Designing a minibinder for a Faunimonas pinastri phage tail assembly chaperone

The target is the phage tail assembly chaperone protein, E, or 41 or 14, from Faunimonas pinastri, possibly a single domain of it.

Target sequence: MPENDTAVTAEAVGDGKLRVKLKRPVEGPNGEIAELVFREPTGADIQRHGNPVNLDLINGDPKISYEAKAMTAMLSALANVPPFVIGRITASDWNTCALAISGFFLPDMRS

Starting binder: MSVLEKLKEAYEESKKKSPDNFWEIMLELLELVQEVDDDDDDEADKIFQSFQINFVIRKLKQQ

The predicted pose of the binder on its target:
């Protein structure tokens, strides 16, 4: 039975993971992928792939930005999918995934 | 009310909520970001980033 259409694009699931529904599913190595489930990153993930989120607090005008190569590698690692899967999702779905996991890389965002 | 206006209101309301609720609030805002018109994508992204910055600054001030 296919899941009902979900109104929720991204949701927290147990054990600190995030599930993100893809608006346009892609073909993965074991069939179609319609969602990605991201585990919580570790320091090793950052060491290996770089920190995908930059937070600049130097001036009185703080800014946040994302490094796309590091983010793509991080999405691949956290969802446990090959990089070609991340390369095939639409830019809109990539942005959704990036926004969703960016919270893991901000200070003290875990409860 | 437009989706962008709903997003702006949700962001303003988020400033009144505890920074410990960041995750739940973030996911609610992300749903609205996904629903804005294409013409509003850029502004919606900026609002979402402002939300993230607001919570980081508030967490740092709690120390």
């Amino acid at each position: 039975m296919p899941e009902n259409d979900t109104a929720v694009t991204a949701e927290a699931v147990g054990d600190g993971k995030l599930r993100v529904k893809l608006k346009r599913p892609v073909e993965g190595p074991n069939g179609e992928i319609a969602e990605l489930v991201f585990r919580e990153p570790t320091g090793a993930d950052i060491q290996r792939h770089g920190n995908p989120v930059n937070l600049d607090l130097i001036n009185g005008d703080p800014k946040i930005s994302y490094e796309a190569k590091a983010m793509t590698a991080m999405l691949s690692a956290l969802a446990n999918v090959p990089p070609f899967v991340i390369g095939r999702i639409t830019a809109s779905d990539w942005n959704t995934c990036a926004l969703a996991i960016s919270g893991f890389f901000l200070p003290d965002m875990r409860s | 009310m437009s989706v962008l206006e709903k997003l702006k209101e949700a962001y303003e309301e988020s400033k009144k909520k505890s920074p410990d609720n960041f995750w739940e609030i973030m996911l609610e805002l992300l749903e609205l970001v996904q629903e804005v018109d294409d013409d509003d994508d850029d502004e919606a992204d900026k609002i979402f980033q402002s939300f993230q910055i607001n919570f980081v600054i508030r967490k740092l001030k709690q120390q």

All structures and binding changes here are a computer model's predictions, not experimental observations.

Problem: Binder Phe48 rests on target Leu99, while binder Gln52 contacts Ile64 and Leu106 and hydrogen-bonds to Tyr66 and Ser102. How does p.Phe48Ala/p.Gln52Asn compare with the template, the best design so far?

Solution: It is inferior by the score, and the model cannot place it reliably. The shorter side chains may fall short of their partners, though neither mutation can be singled out.

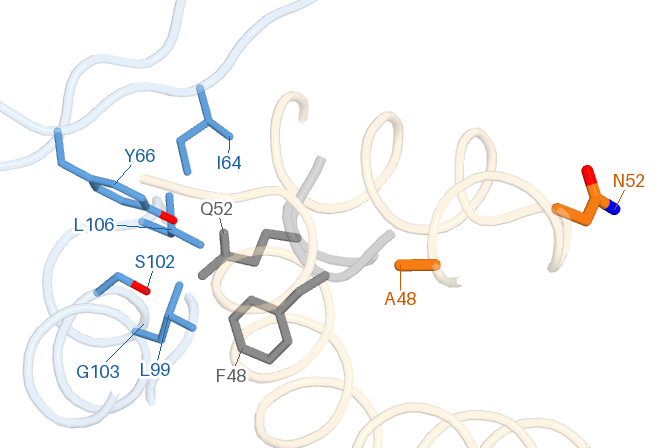
Mutations p.Phe48Ala/p.Gln52Asn overlaid on the template's pose near target Ile64, Tyr66, Leu99 and Ser102, with old side chains gray, new ones orange and target residues blue. The close-ups each come from a single predicted structure, whose polar contacts are dashed; the text goes by what most predictions agree on, which may be fewer bonds.

Problem: Trp23, in the binder's second helix, lies against target Leu18, Gly103 and Phe104. What does p.Trp23Ile do?

Solution: The variant is inferior by the score, with no dependable binding position. Glycine leaves room for a broad, flat ring, and isoleucine probably cannot cover the same surface.

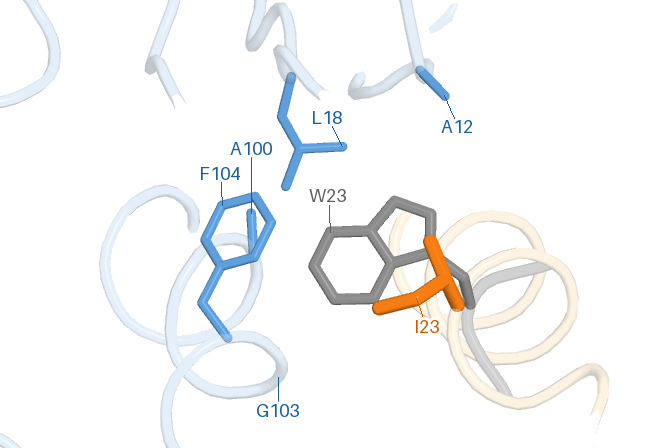
Mutation p.Trp23Ile near target Leu18, Gly103 and Phe104.

Problem: Binder loop residue Asn21 has no lasting target contact, and Phe55 only grazes target Met109. How does p.Asn21Asp/p.Phe55Met fare?

Solution: Superior by the score, it becomes the template. Asp21 stays clear, Met55 still just brushes Met109, and binder Gln52 loses its bond to Tyr66. These contacts do not explain the gain.

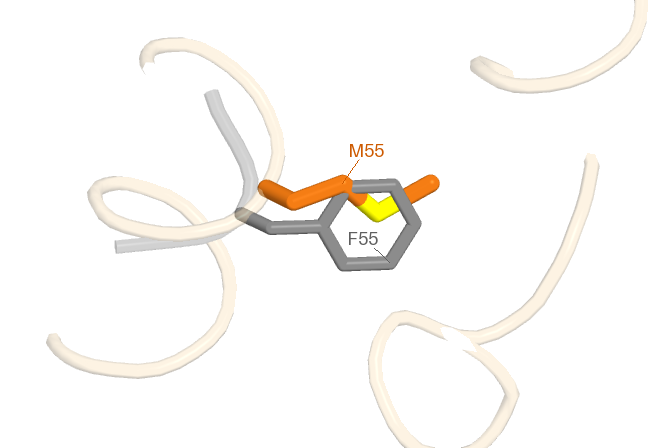
Mutation p.Phe55Met, with no target residue close enough to draw.

Problem: In the binder's third helix, Asp45 hydrogen-bonds to target Asn95, while Lys61 makes no steady contact. What follows from p.Asp45Val/p.Lys61Ala?

Solution: This variant is far superior by the score, and both mutations carry forward. Val45 packs against Asn95 and Leu99, while Ala61 stays off the target. A nonpolar group plausibly suits Leu99 better than a charge does, although Ala61 may also contribute.

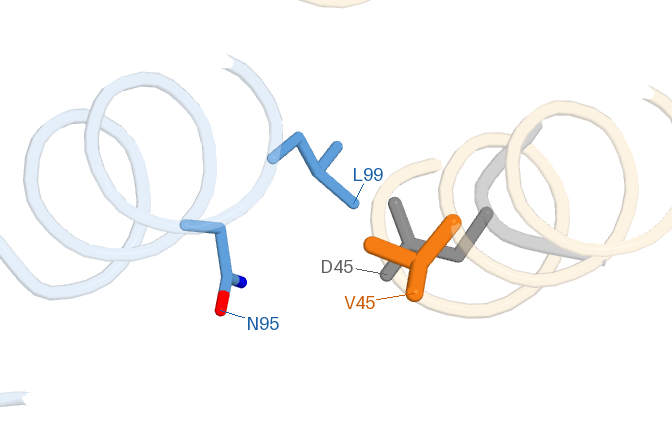
Mutation p.Asp45Val beside target Asn95 and Leu99.

Problem: Binder Leu30 covers target Leu99 and Ala100, and binder Phe48 also meets Leu99. How does p.Leu30Asp/p.Phe48Ile compare?

Solution: By the score it is far inferior. Ile48 still reaches Leu99, but Asp30 touches only Thr96, and binder Val45 loses Leu99. A charge beside this nonpolar patch is a likely cost, as may be the missing ring.

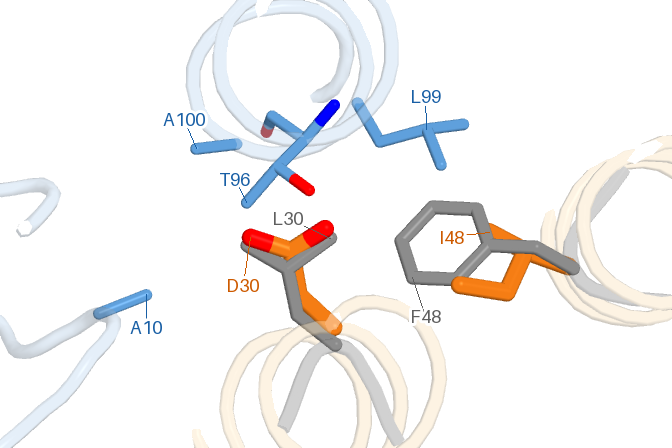
Mutations p.Leu30Asp/p.Phe48Ile near target Thr96, Leu99 and Ala100.

Problem: Binder Val45 contacts target Asn95 and Leu99, while binder Gln52 meets Ile64 and Leu106 and bonds to Ser102. What is the effect of p.Val45Gln/p.Gln52Tyr?

Solution: The result is inferior by the score. Gln45 keeps only Asn95. Tyr52 spreads over more of the target, exchanging the Ser102 hydrogen bond for bonds to the backbone of Leu99 and Gly103. The broader contact may not repay the loss of valine's packing, or the ring may itself fit poorly.

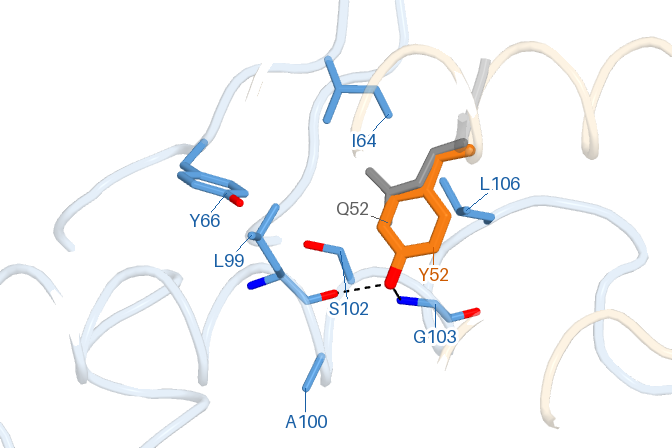
Mutation p.Gln52Tyr among target Ile64, Leu99, Ser102, Gly103 and Leu106.

Problem: Binder Gln34 touches and hydrogen-bonds to target Thr9 and Lys23, the latter through its own backbone, and also bonds to the Lys21 backbone. Binder Val56 sits against Leu55, Leu106, Pro107 and Met109. How does p.Gln34Glu/p.Val56Phe perform?

Solution: It proves inferior by the score. Glu34 retains only the Lys21 bond, and Phe56 gains target Leu57 but loses Leu106. The ring may be too bulky, though this pair alone cannot show which mutation is responsible.

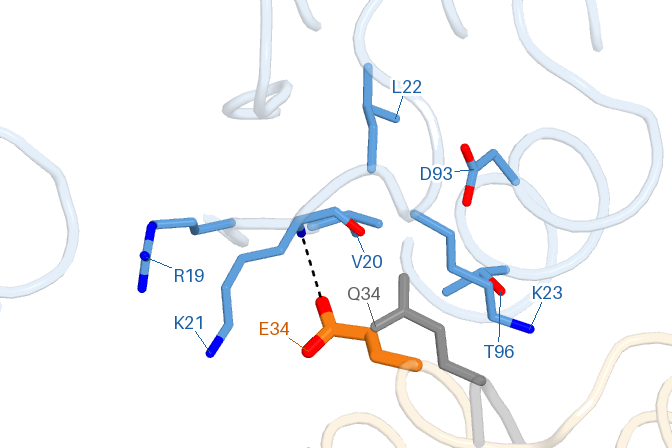
Mutation p.Gln34Glu near target Arg19, Lys21 and Lys23.

Problem: Binder Leu30 lies on target Leu99 and Ala100, and binder Gln34 bonds to Thr9, Lys21 and Lys23. What happens with p.Leu30Met/p.Gln34Leu?

Solution: The variant is far inferior by the score. Met30 keeps both partners, but Leu34 rests on Thr9 and Thr96 without hydrogen bonds, and binder Val45 loses Asn95 and Leu99. Removing the polar group at 34 is a plausible cause, though Met30 is not cleared.

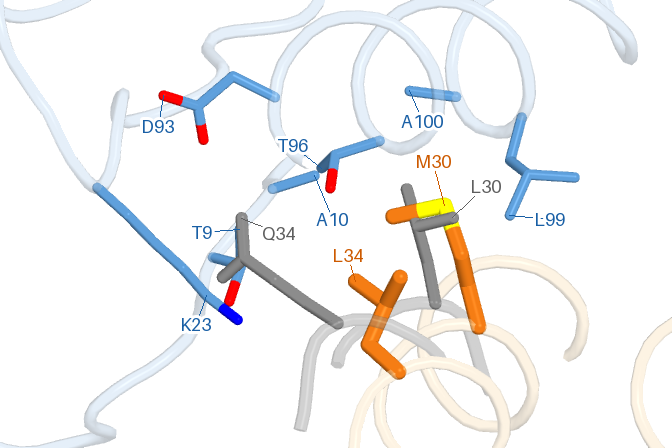
Mutations p.Leu30Met/p.Gln34Leu near target Thr9, Lys23, Thr96, Leu99 and Ala100.

Problem: Binder Asp38 forms a salt bridge with target Lys23, and binder Val56 meets Leu55, Leu106, Pro107 and Met109. Where does p.Asp38His/p.Val56Leu stand?

Solution: It is about level by the score, so the template stays. His38 only skims Ser92, and Leu56 keeps all its partners except Leu106. Either the salt bridge adds little or the two effects cancel.

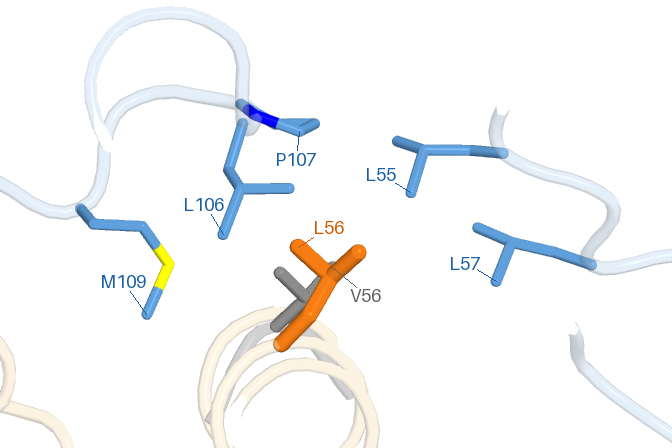
Mutation p.Val56Leu near target Leu55, Leu106, Pro107 and Met109.

Problem: Binder Gln34 still engages target Thr9, Lys21 and Lys23. What does p.Gln34Glu do alone?

Solution: It is superior by the score and enters the template. Glu34 keeps just the Lys21 backbone bond, but the binder's Val36 backbone now bonds to Lys23, and its Asp41 gains contacts with Ser92 and Asn95. A negative charge probably suits this lysine-bearing stretch. The result also implicates Phe56 in the earlier pair's decline.

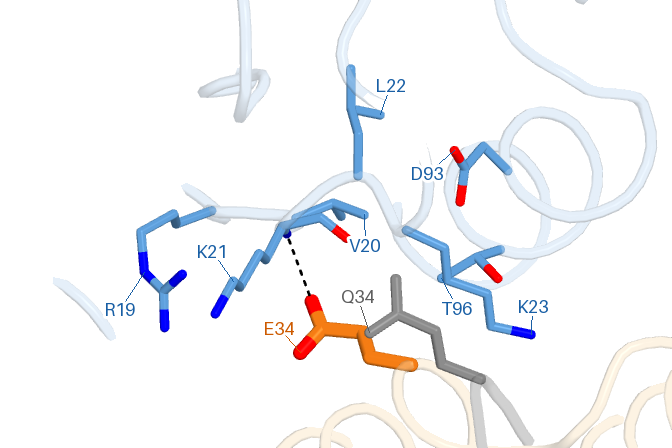
Mutation p.Gln34Glu beside target Arg19, Lys21 and Lys23.

Problem: Binder Asp41 hydrogen-bonds to target Ser92 and Asn95, whereas binder Gln62 has no regular partner. How does p.Asp41Val/p.Gln62Arg compare?

Solution: By the score, this variant is far inferior. Neither new residue holds a contact, and binder Glu34, Val36 and Asp38 lose their links to Lys21 and Lys23. Asp41 may steady this polar network, although Arg62 could share the blame.

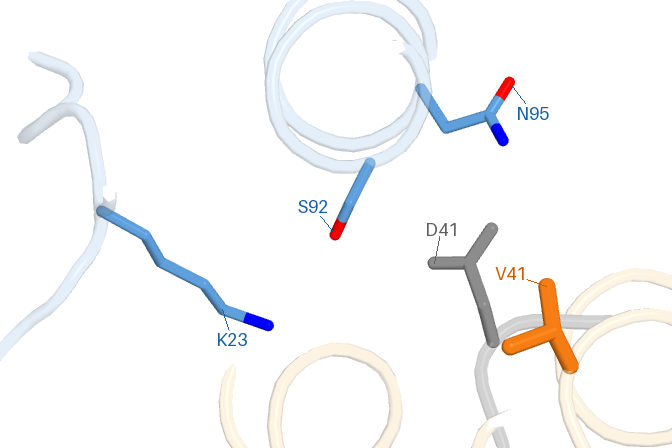
Mutation p.Asp41Val near target Lys23, Ser92 and Asn95.

Problem: Binder Val33 touches target Thr96, and binder Glu34 bonds to the Lys21 backbone. What comes of p.Val33Glu/p.Glu34Lys?

Solution: The pair is inferior by the score. Glu33 bonds to Thr96 and touches Leu99, while Lys34 gives up Lys21 for contact with Thr9 and a bond from its own backbone to Lys23. A positive charge near the target's lysines may be unfavorable, as may an acid against Leu99.

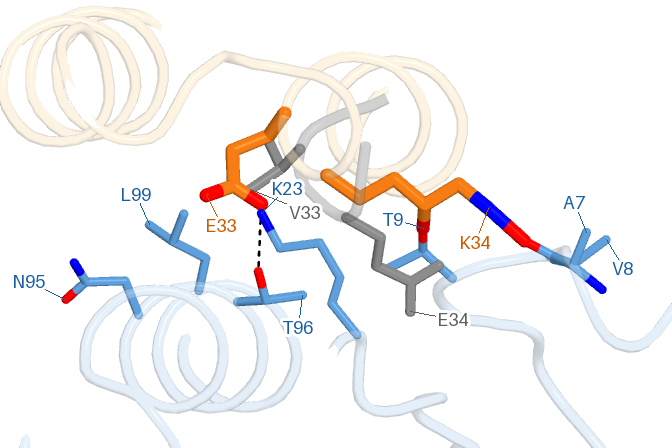
Mutations p.Val33Glu/p.Glu34Lys near target Thr9, Lys23, Thr96 and Leu99.

Problem: Glu28, in the binder's second helix, has no steady target contact. What does p.Glu28Ala change?

Solution: The variant is far inferior by the score. Ala28 also stays clear, while binder Glu34 loses its Lys21 bond. Direct contacts do not explain so large a drop, which may reflect an effect on the binder's fold or charge.

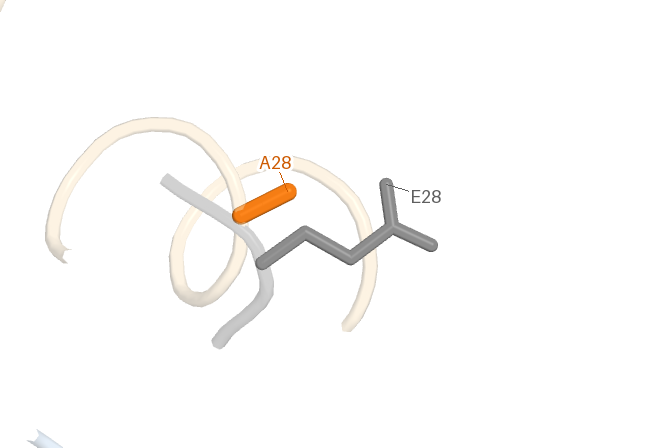
Mutation p.Glu28Ala, with no target residue within drawing range.

Problem: Binder Ile57 lightly brushes target Pro62. How does p.Ile57Leu fare?

Solution: The score is essentially unchanged, and the template is retained. The new leucine packs against the target's own Leu57, suggesting that this edge accepts either nonpolar shape.

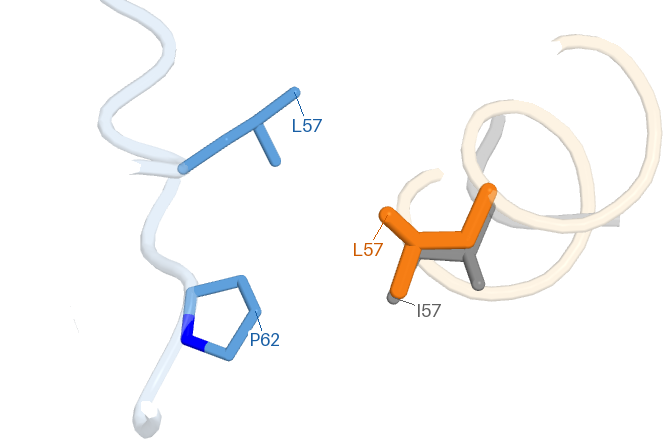
Mutation p.Ile57Leu near target Leu57 and Pro62.

Problem: Val3, in the binder's first helix, makes no lasting contact with the target. What is the effect of p.Val3Ala?

Solution: It comes out inferior by the score. Ala3 makes no contact either, yet binder Glu34, Val36 and Asp38 lose their links to Lys21 and Lys23. The cause is presumably indirect, perhaps looser packing among the binder's helices.

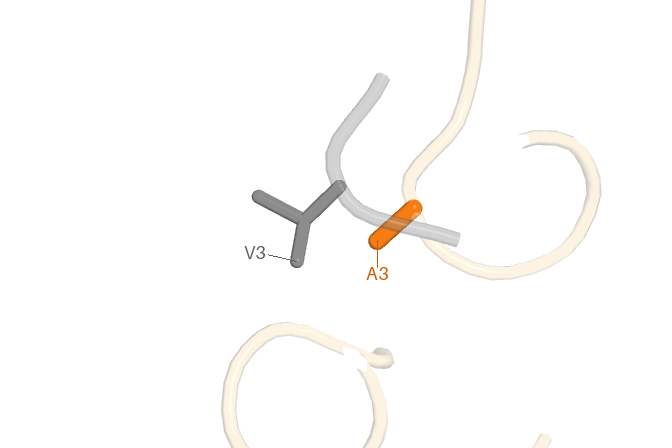
Mutation p.Val3Ala, with no target residue near enough to show.

Problem: Neither Leu32 nor Asp39 of the binder has a steady target partner. How does p.Leu32Ile/p.Asp39Ala compare?

Solution: The variant is comparable by the score and is not adopted. Both positions remain off the target, which may explain the tolerance, and binder Leu27 picks up target Glu11.

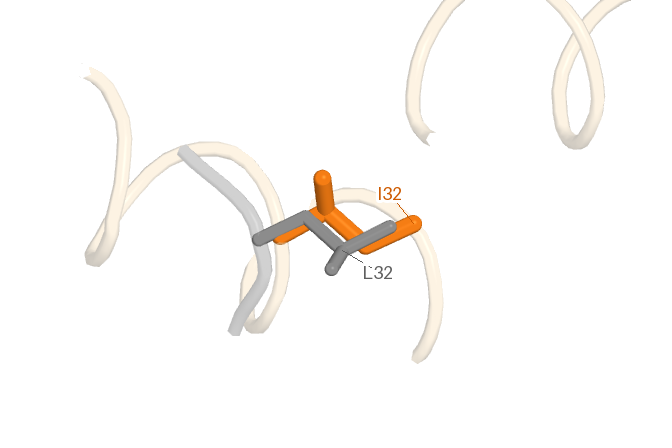
Mutation p.Leu32Ile, with no target residue close by.

The best design overall is p.Asn21Asp/p.Gln34Glu/p.Asp45Val/p.Phe55Met/p.Lys61Ala. It is far superior to the start by the score, and its interface is predicted with confidence.

Its sequence: MSVLEKLKEAYEESKKKSPDDFWEIMLELLELVEEVDDDDDDEAVKIFQSFQINMVIRKLAQQ

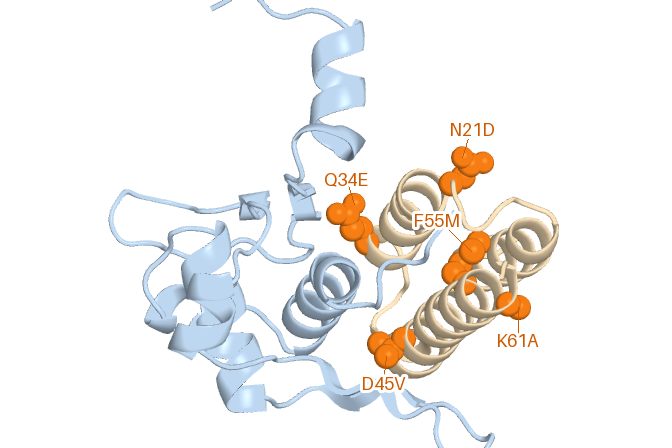
The whole final complex, with the target pale blue, the binder pale orange and side chains that differ from the start as orange spheres.

The predictions favor a nonpolar face on the binder's second and third helices. Trp23 supplies a broad ring against target Leu18, Gly103 and Phe104. Binder Leu30 covers Ala100, and Val45 and Phe48 cover Leu99. Further along, binder Gln52 bonds to Ser102, while a modest aliphatic side chain at 56 fits by Pro107. Evidence for these positions, apart from 23, rests on paired mutations.

Beside that face, the model prefers acidic binder residues: Glu34 at target Lys21 and, less certainly, Asp41 at Ser92 and Asn95. The salt bridges from binder Asp38 to Lys23 and Arg24 may be optional.

The predictions argue against isoleucine at binder position 23 and phenylalanine at 56 and, more tentatively, against charge beside target Leu99 or leucine or lysine at binder position 34. They also favor keeping the binder's Val3 and Glu28, although neither steadily touches the target.